# Nanobody substitutions against a bacterial ABM domain-containing protein

The nanobody covered a surface of a bacterial ABM domain-containing protein made up of one helix face and the neighbouring loops and strands. The helix presented a small hydrophobic patch of alanine and valine, bordered by charged and polar side chains, while the loops supplied residues including a histidine and a proline.

Target sequence: MPVTLINVFSVPHTKEAEFVQWWQEVKEHITKQEGFISGKFHTSIKPDSKFNYINVALWENEEVYWKAYEKSVTPMKAKLGELGVEMTPALYHVAFEY

Starting nanobody sequence: QVQLQESGGGLVQPGGSLRLSCAASGFTDIVKRESWVRQAPGEGREWVSSIYPVDGSAYYADSVKGRFTIARDNVKNTLYLLMDSLKSDDTAVYYCAKVAIVVSSNDLNVYWGQGTQVTVSS

Co-folded model of the target and the binder:
Amino acid sequence: MPVTLINVFSVPHTKEAEFVQWWQEVKEHITKQEGFISGKFHTSIKPDSKFNYINVALWENEEVYWKAYEKSVTPMKAKLGELGVEMTPALYHVAFEY
Amino acid sequence: QVQLQESGGGLVQPGGSLRLSCAASGFTDIVKRESWVRQAPGEGREWVSSIYPVDGSAYYADSVKGRFTIARDNVKNTLYLLMDSLKSDDTAVYYCAKVAIVVSSNDLNVYWGQGTQVTVSS
């Protein structure tokens, strides 16, 4: 059963350029992992949003997502700490369609 | 290829003023934010200021607040940094950077200029 990843980021104004480069590197690797379906990485319209970047992606199941995370994101997490970026990934099912 | 070209750097005495400009060529992407970043000899890059085109909001590093002003001319598509009350600590290469949505792919990209030298010397 496919799952929806929603990962919310709080990125300091001082580090947005470096954060975008971080995502560019992660994206190149994670989109090649087994079980990746599709995704859209969003940036907030207004600069004062608490979560100024949000990733929404579809994965085949929970196990393949966390395996891909371990391979593609975990090695890059230290860089997020250096940038002061807070990241909160979680997996969801669709509750309603409308 | 998109190119950003900074200008307006130079040698100035302490207390002096400079205006840096950043012109873009070949740039058709939707700009999310524009920034000035500087790098002093032997140091890492230091963020100076950013401006967001959506509402014109601007942000400054504590070290430059009250002395520097970021501005944008939407007609000329040019970013400025107005620097007043310059100090020796402001000596650095100044780069402009733009974070923009690439229209053809909807991806964000970061564009950097080549840099312009600012030297504040007594």

All structures, and every gain, loss or lack of change described here, were estimated by computation and not measured. Residues are numbered sequentially along each chain, without an antibody numbering scheme.

In the starting model, the binder's CDR3 lay along the target helix from Ala17 to Lys27. CDR1 and CDR2 met target His13 and Glu16, and framework Trp47 rested against target Thr14. Each round made one substitution in the working design, the best binder up to that point, and was judged against it.

## 1. Asp55→Asn

Binder Asp55, in CDR2, only grazed target Pro47. With its neutral counterpart asparagine, the nanobody was a poorer predicted binder, and the starting design was kept. The variant could not be placed reliably on the target. The charge may have mattered, although the faint original contact did not show how.

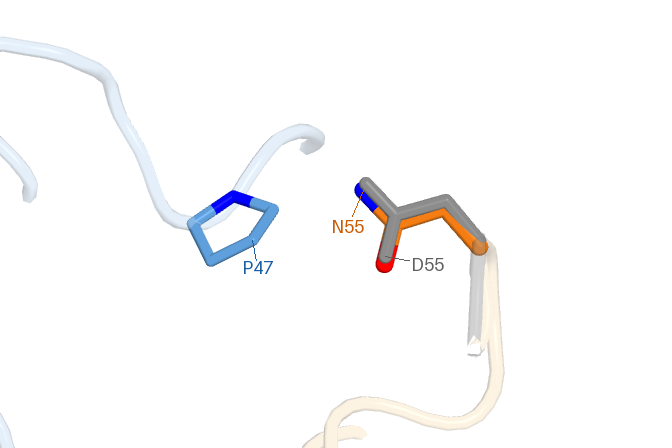
Asp55→Asn laid onto the earlier design's pose near target Pro47, with the old side chain in gray, the new one in orange and the target in blue. In every panel, a dashed line is a polar contact in that particular model; the discussion ignores those that don't recur across predictions.

## 2. Tyr52→Phe

Binder Tyr52, in CDR2, hydrogen-bonded to target His13 and Glu16 and lay against His13 and Pro47. The predicted effect of phenylalanine was strongly negative, and no dependable binding geometry emerged. Because phenylalanine keeps the ring and lacks only the hydroxyl, the loss of those hydrogen bonds was a likely cause.

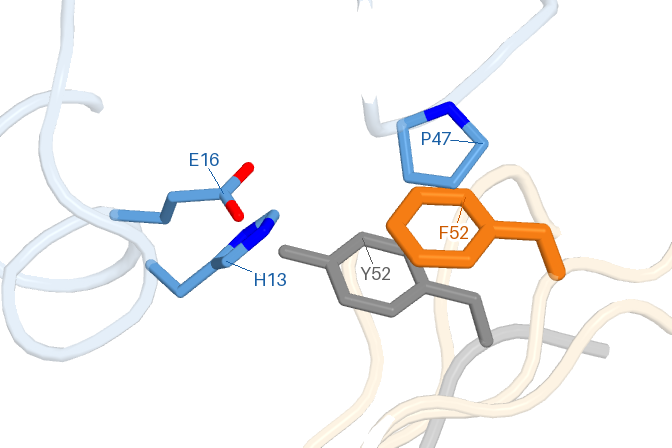
Tyr52→Phe with target His13, Glu16 and Pro47.

## 3. Val110→Trp

In CDR3, binder Val110 sat against Ala17 and Val20 of the target helix. The tryptophan variant was expected to be a much weaker binder. Its contacts were uncertain, but an indole ring was probably too bulky for a place where valine already met the helix.

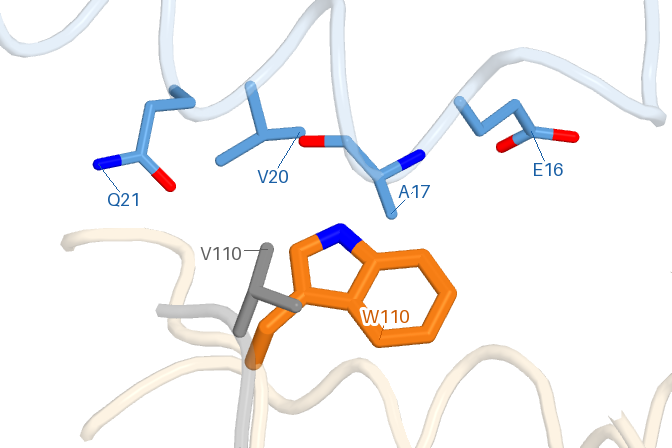
Val110→Trp beside target Glu16, Ala17, Val20 and Gln21.

## 4. Asn106→Gly

Binder Asn106, in CDR3, had no consistent contact with the target. Glycine here gave a poorer predicted binder with no well-defined placement. Contacts did not explain this result, though glycine may have loosened the loop just ahead of the residues that met the helix.

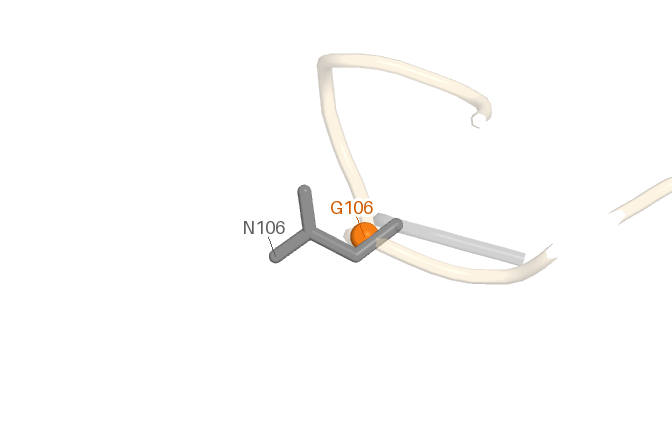
Asn106→Gly, with no target residue near enough to be drawn.

## 5. Leu108→Ile

Binder Leu108, in CDR3, nestled against target Val20 and Thr43, and its backbone hydrogen-bonded to target Gln24. Exchanging it for isoleucine had a large negative predicted effect and left the complex poorly defined. The two side chains are isomers of similar hydrophobicity, which suggested that the position of the branch mattered.

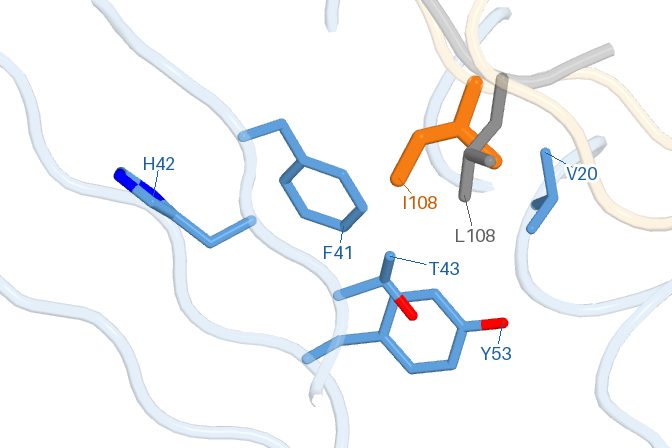
Leu108→Ile among target Val20, Phe41, His42, Thr43 and Tyr53.

## 6. Asp55→Gly

This substitution removed the binder side chain that brushed target Pro47. The resulting nanobody was expected to be a far weaker binder, and its orientation on the target was unresolved. So light a contact could hardly account for the loss; added flexibility in CDR2 was one possibility.

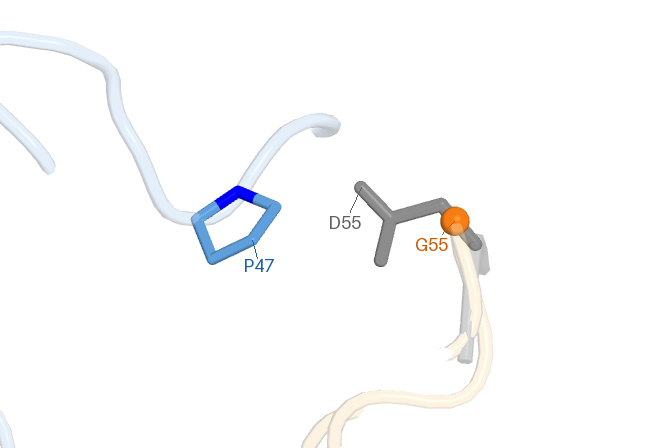
Asp55→Gly superimposed on the earlier design's pose, next to target Pro47.

## 7. Asp55→Tyr

Binder Asp55, at the fringe of target Pro47, was next replaced by a large aromatic residue. The predicted effect was strongly negative, with no trustworthy model of the contacts. Since a similarly sized, a smaller and a larger residue had all fared worse, aspartate may have supported the loop's shape or charge balance.

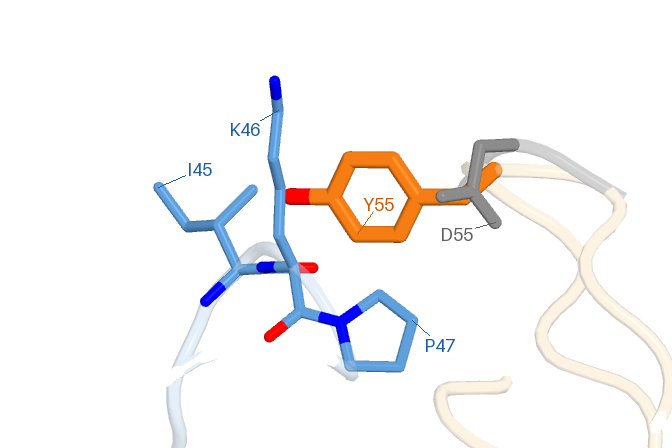
Asp55→Tyr laid onto the earlier design's pose, with target Ile45, Lys46 and Pro47.

## 8. Val54→Pro

Binder Val54, in CDR2, made only glancing contact with target Ile45 and Pro47. Proline produced a much poorer predicted binder that could not be positioned with confidence. Proline restricts the backbone and lacks an amide hydrogen, so it may have distorted the loop carrying binder Tyr52.

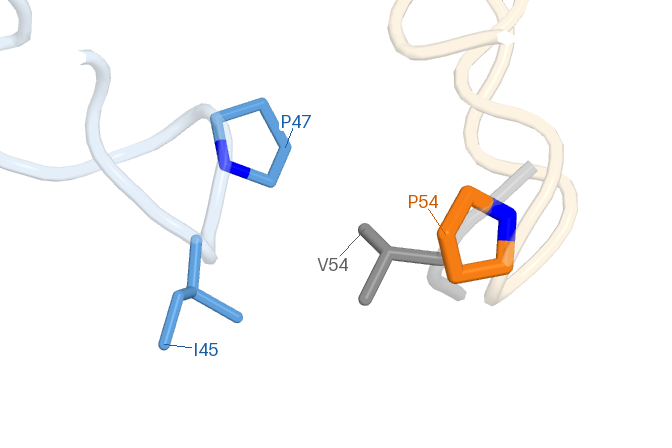
Val54→Pro overlaid on the earlier design's pose, near target Ile45 and Pro47.

## 9. Asn109→Asp

Binder Asn109, in CDR3, formed a hydrogen bond with target Gln24. The predicted effect of aspartate was about neutral, and the working design retained asparagine. Asp109 also hydrogen-bonded to Gln24, presumably because either side chain can offer an oxygen to the glutamine amide.

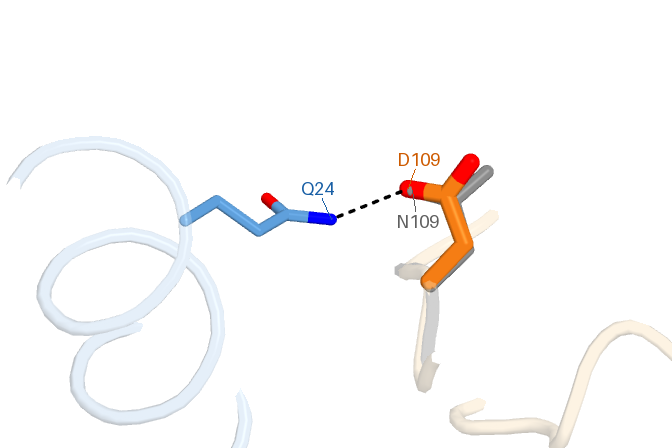
Asn109→Asp with target Gln24.

## 10. Asp107→Glu

Binder Asp107, in CDR3, made a salt bridge with target Lys27. Lengthening it to glutamate left predicted binding essentially unchanged, and the substitution was not adopted. Glu107 preserved the salt bridge, suggesting that the flexible lysine could accommodate either acid.

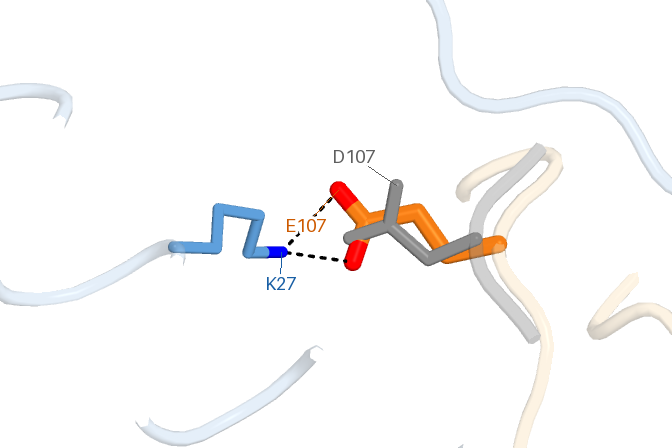
Asp107→Glu with target Lys27.

## 11. Tyr59→Glu

In CDR2, binder Tyr59 leaned against target His13. The glutamate variant was expected to be a weaker binder. No reliable arrangement of the complex was obtained, but a flexible, charged side chain probably could not replace the broad surface that the ring offered the histidine.

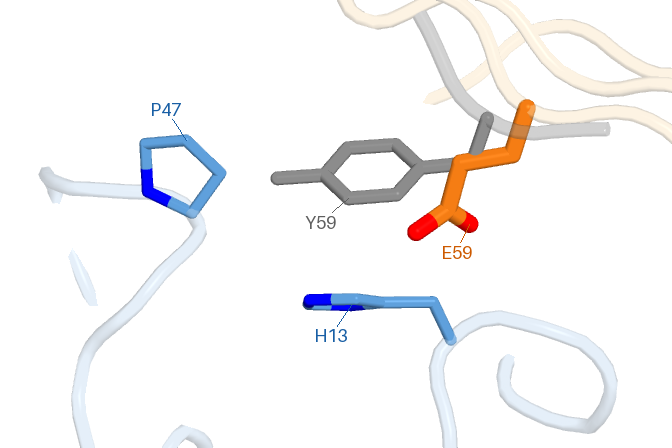
Tyr59→Glu near target His13 and Pro47.

## 12. Tyr52→Val

Valine replaced binder Tyr52, which had touched target Pro47 and hydrogen-bonded to His13 and Glu16. The predicted effect was negative, and the new contacts could not be established. A short hydrocarbon side chain cannot form those hydrogen bonds and probably reached less of the target loops.

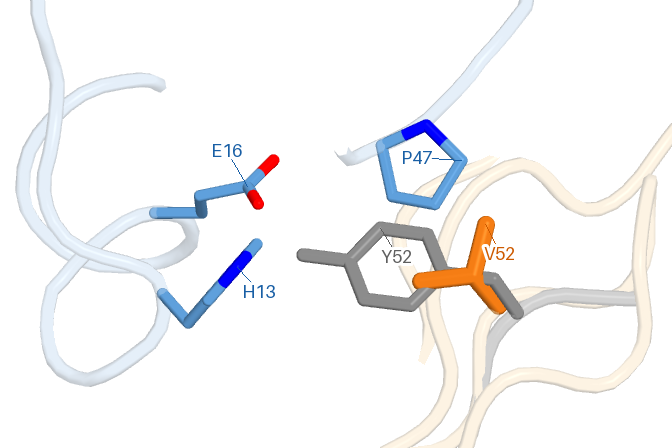
Tyr52→Val set onto the earlier design's pose, with target His13, Glu16 and Pro47.

## 13. Tyr59→Leu

Binder Tyr59, the neighbour of target His13, was changed to leucine. This made a poorer predicted binder, whose position on the target remained uncertain. Hydrophobic character alone seemed insufficient, consistent with a preference for a flat ring beside the histidine.

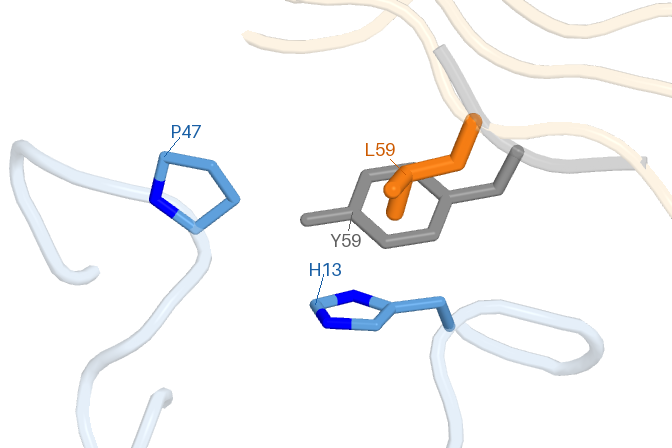
Tyr59→Leu beside target His13 and Pro47.

## 14. Leu108→Trp

Tryptophan was introduced at binder Leu108, whose side chain contacted target Val20 and Thr43. The variant was expected to be a much weaker binder and gave no convincing bound structure. The space between the target's helix and strand may have been too confined for a rigid double ring.

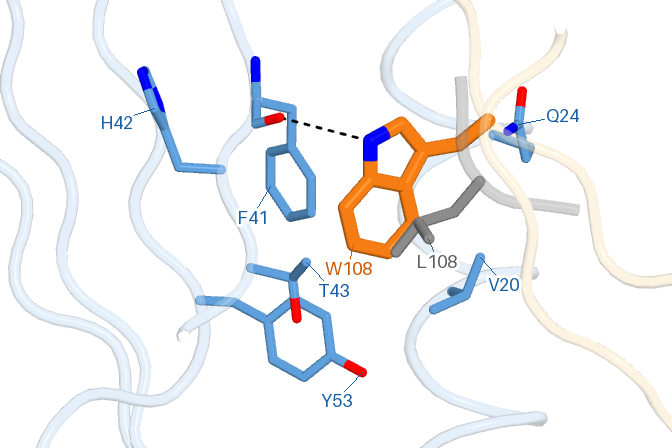
Leu108→Trp among target Val20, Gln24, Phe41, His42, Thr43 and Tyr53.

## 15. Tyr52→Gly

Glycine removed the whole side chain with which binder Tyr52 engaged target His13, Glu16 and Pro47. The predicted effect was negative, and the binding geometry was unclear. All three replacements at this position lacked the hydroxyl, a plausible shared cause, but the contacts did not explain why phenylalanine cost more than valine or glycine.

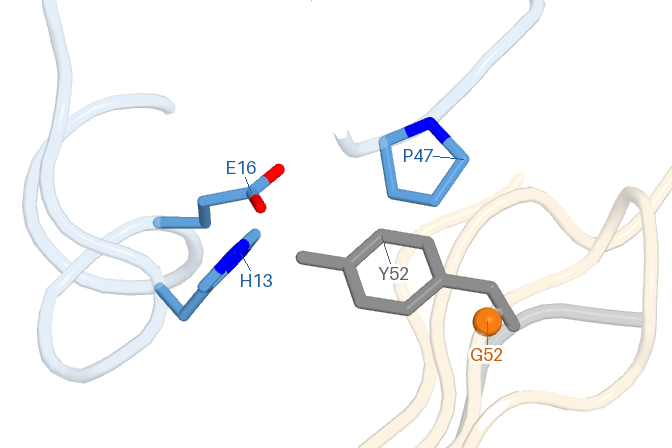
Tyr52→Gly superimposed on the earlier design's pose, with target His13, Glu16 and Pro47.

## 16. Leu108→Val

Binder Leu108, which spanned target Val20 and Thr43, was shortened to valine. The result was a far poorer predicted binder with no dependable placement, so the starting sequence remained the working design. Together with isoleucine and tryptophan, this implied that the site required both the size and the shape of leucine.

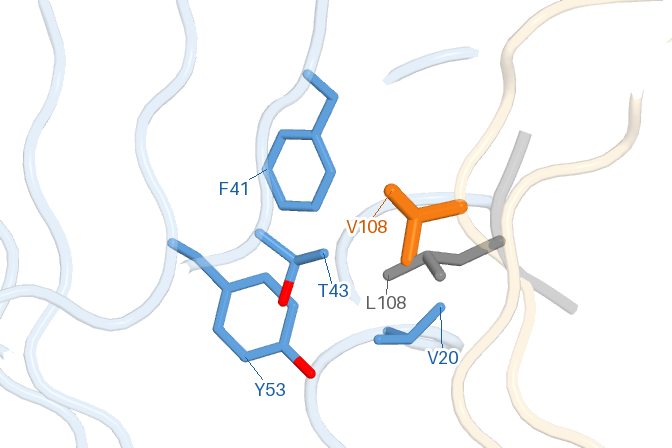
Leu108→Val with target Val20, Phe41, Thr43 and Tyr53.

## 17. Val99→Ile

Binder Val99, in CDR3, touched only Ala17 on the target helix. With isoleucine, the nanobody was expected to be a much stronger binder, and it became the working design. Ile99 kept the Ala17 contact and also reached target Glu16 and Val20. The extra carbon probably filled space against the helix while preserving valine's branching near the backbone.

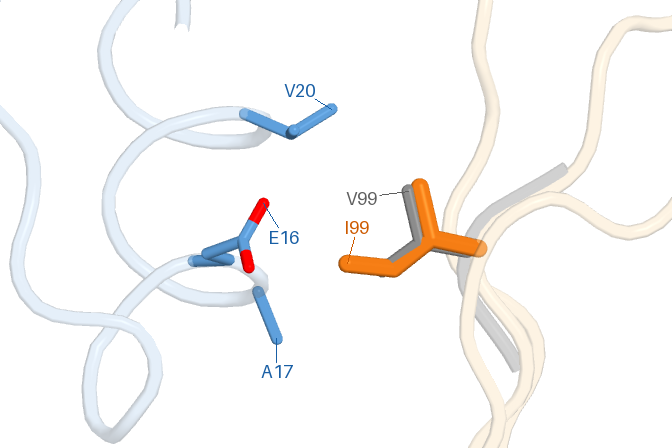
Val99→Ile beside target Glu16, Ala17 and Val20.

## 18. Arg33→Gln

In the working design carrying Ile99, binder Arg33 of CDR1 lay against target Glu16, formed a salt bridge with it and hydrogen-bonded to target Thr43. The predicted effect of glutamine was positive, and the substitution was carried forward.

Gln33 hydrogen-bonded to the backbone of target His13 in place of arginine's contacts. The adjacent binder Lys32 gained hydrogen bonds to target Thr43 and to both the side chain and backbone of Ser44, while binder Ile99 lost its contact with target Val20. The smaller, neutral residue may have let CDR1 settle into a polar network that outweighed the lost salt bridge.

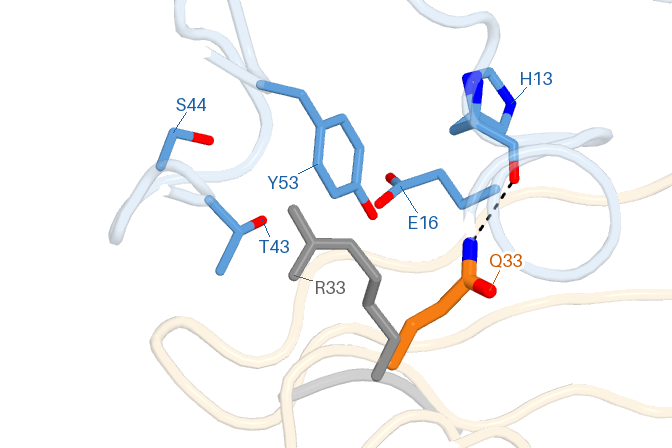
Arg33→Gln with target His13, Glu16, Thr43, Ser44 and Tyr53.

## 19. Tyr59→Ser

Binder Tyr59 still rested on target His13 in the updated working design. Serine gave a poorer predicted binder and was not retained. Ser59 formed a hydrogen bond to His13, but this apparently did not compensate for the ring's packing, in line with the glutamate and leucine results.

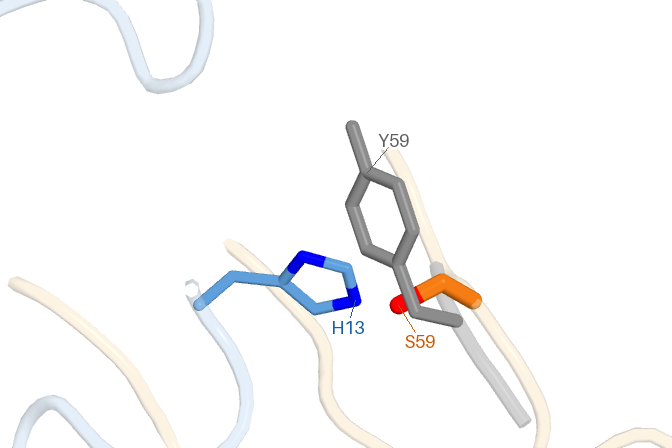
Tyr59→Ser next to target His13.

## The final design

The best design overall was Val99→Ile/Arg33→Gln. It was expected to be a much stronger binder than the starting nanobody, although its interface was modelled with only moderate confidence.

Final nanobody sequence: QVQLQESGGGLVQPGGSLRLSCAASGFTDIVKQESWVRQAPGEGREWVSSIYPVDGSAYYADSVKGRFTIARDNVKNTLYLLMDSLKSDDTAVYYCAKIAIVVSSNDLNVYWGQGTQVTVSS

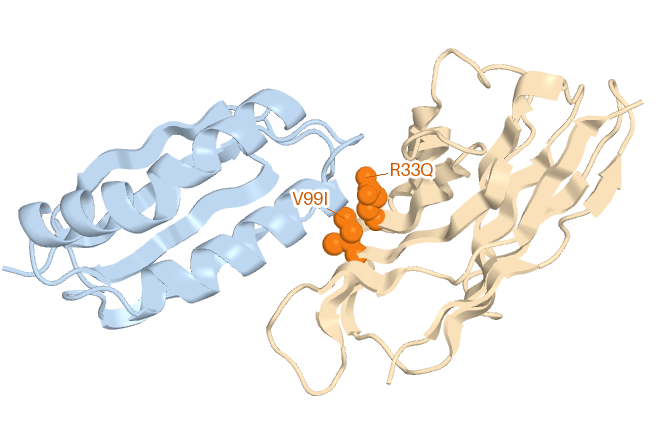
The whole final complex, with the target in pale blue, the binder in pale orange and the side chains changed by Val99→Ile/Arg33→Gln as orange spheres.

## What this target wants from a binder

Along the target helix, the predictions favored closely fitted aliphatic side chains in CDR3: binder Ile99 against target Glu16 and Ala17, Leu108 against Val20 and Thr43, and Val110 against Ala17, Val20 and Gln21. The polar contacts beside them tolerated conservative changes. Either acid served at binder position 107 opposite target Lys27, as did asparagine or aspartate at position 109 opposite Gln24.

Around target His13, the predictions favored tyrosine at binder positions 52 and 59, the former also hydrogen-bonding to target Glu16. In CDR1, with Ile99 present, they preferred glutamine to arginine at position 33, where it bonded to the target backbone while binder Lys32 engaged target Thr43 and Ser44.

The predictions argued against tryptophan at binder positions 108 and 110, isoleucine or valine at 108, and the loss of either tyrosine, even just the hydroxyl of Tyr52. They also favored keeping binder Val54, Asp55 and Asn106, where every replacement tried weakened predicted binding despite little or no direct contact with the target in the starting model.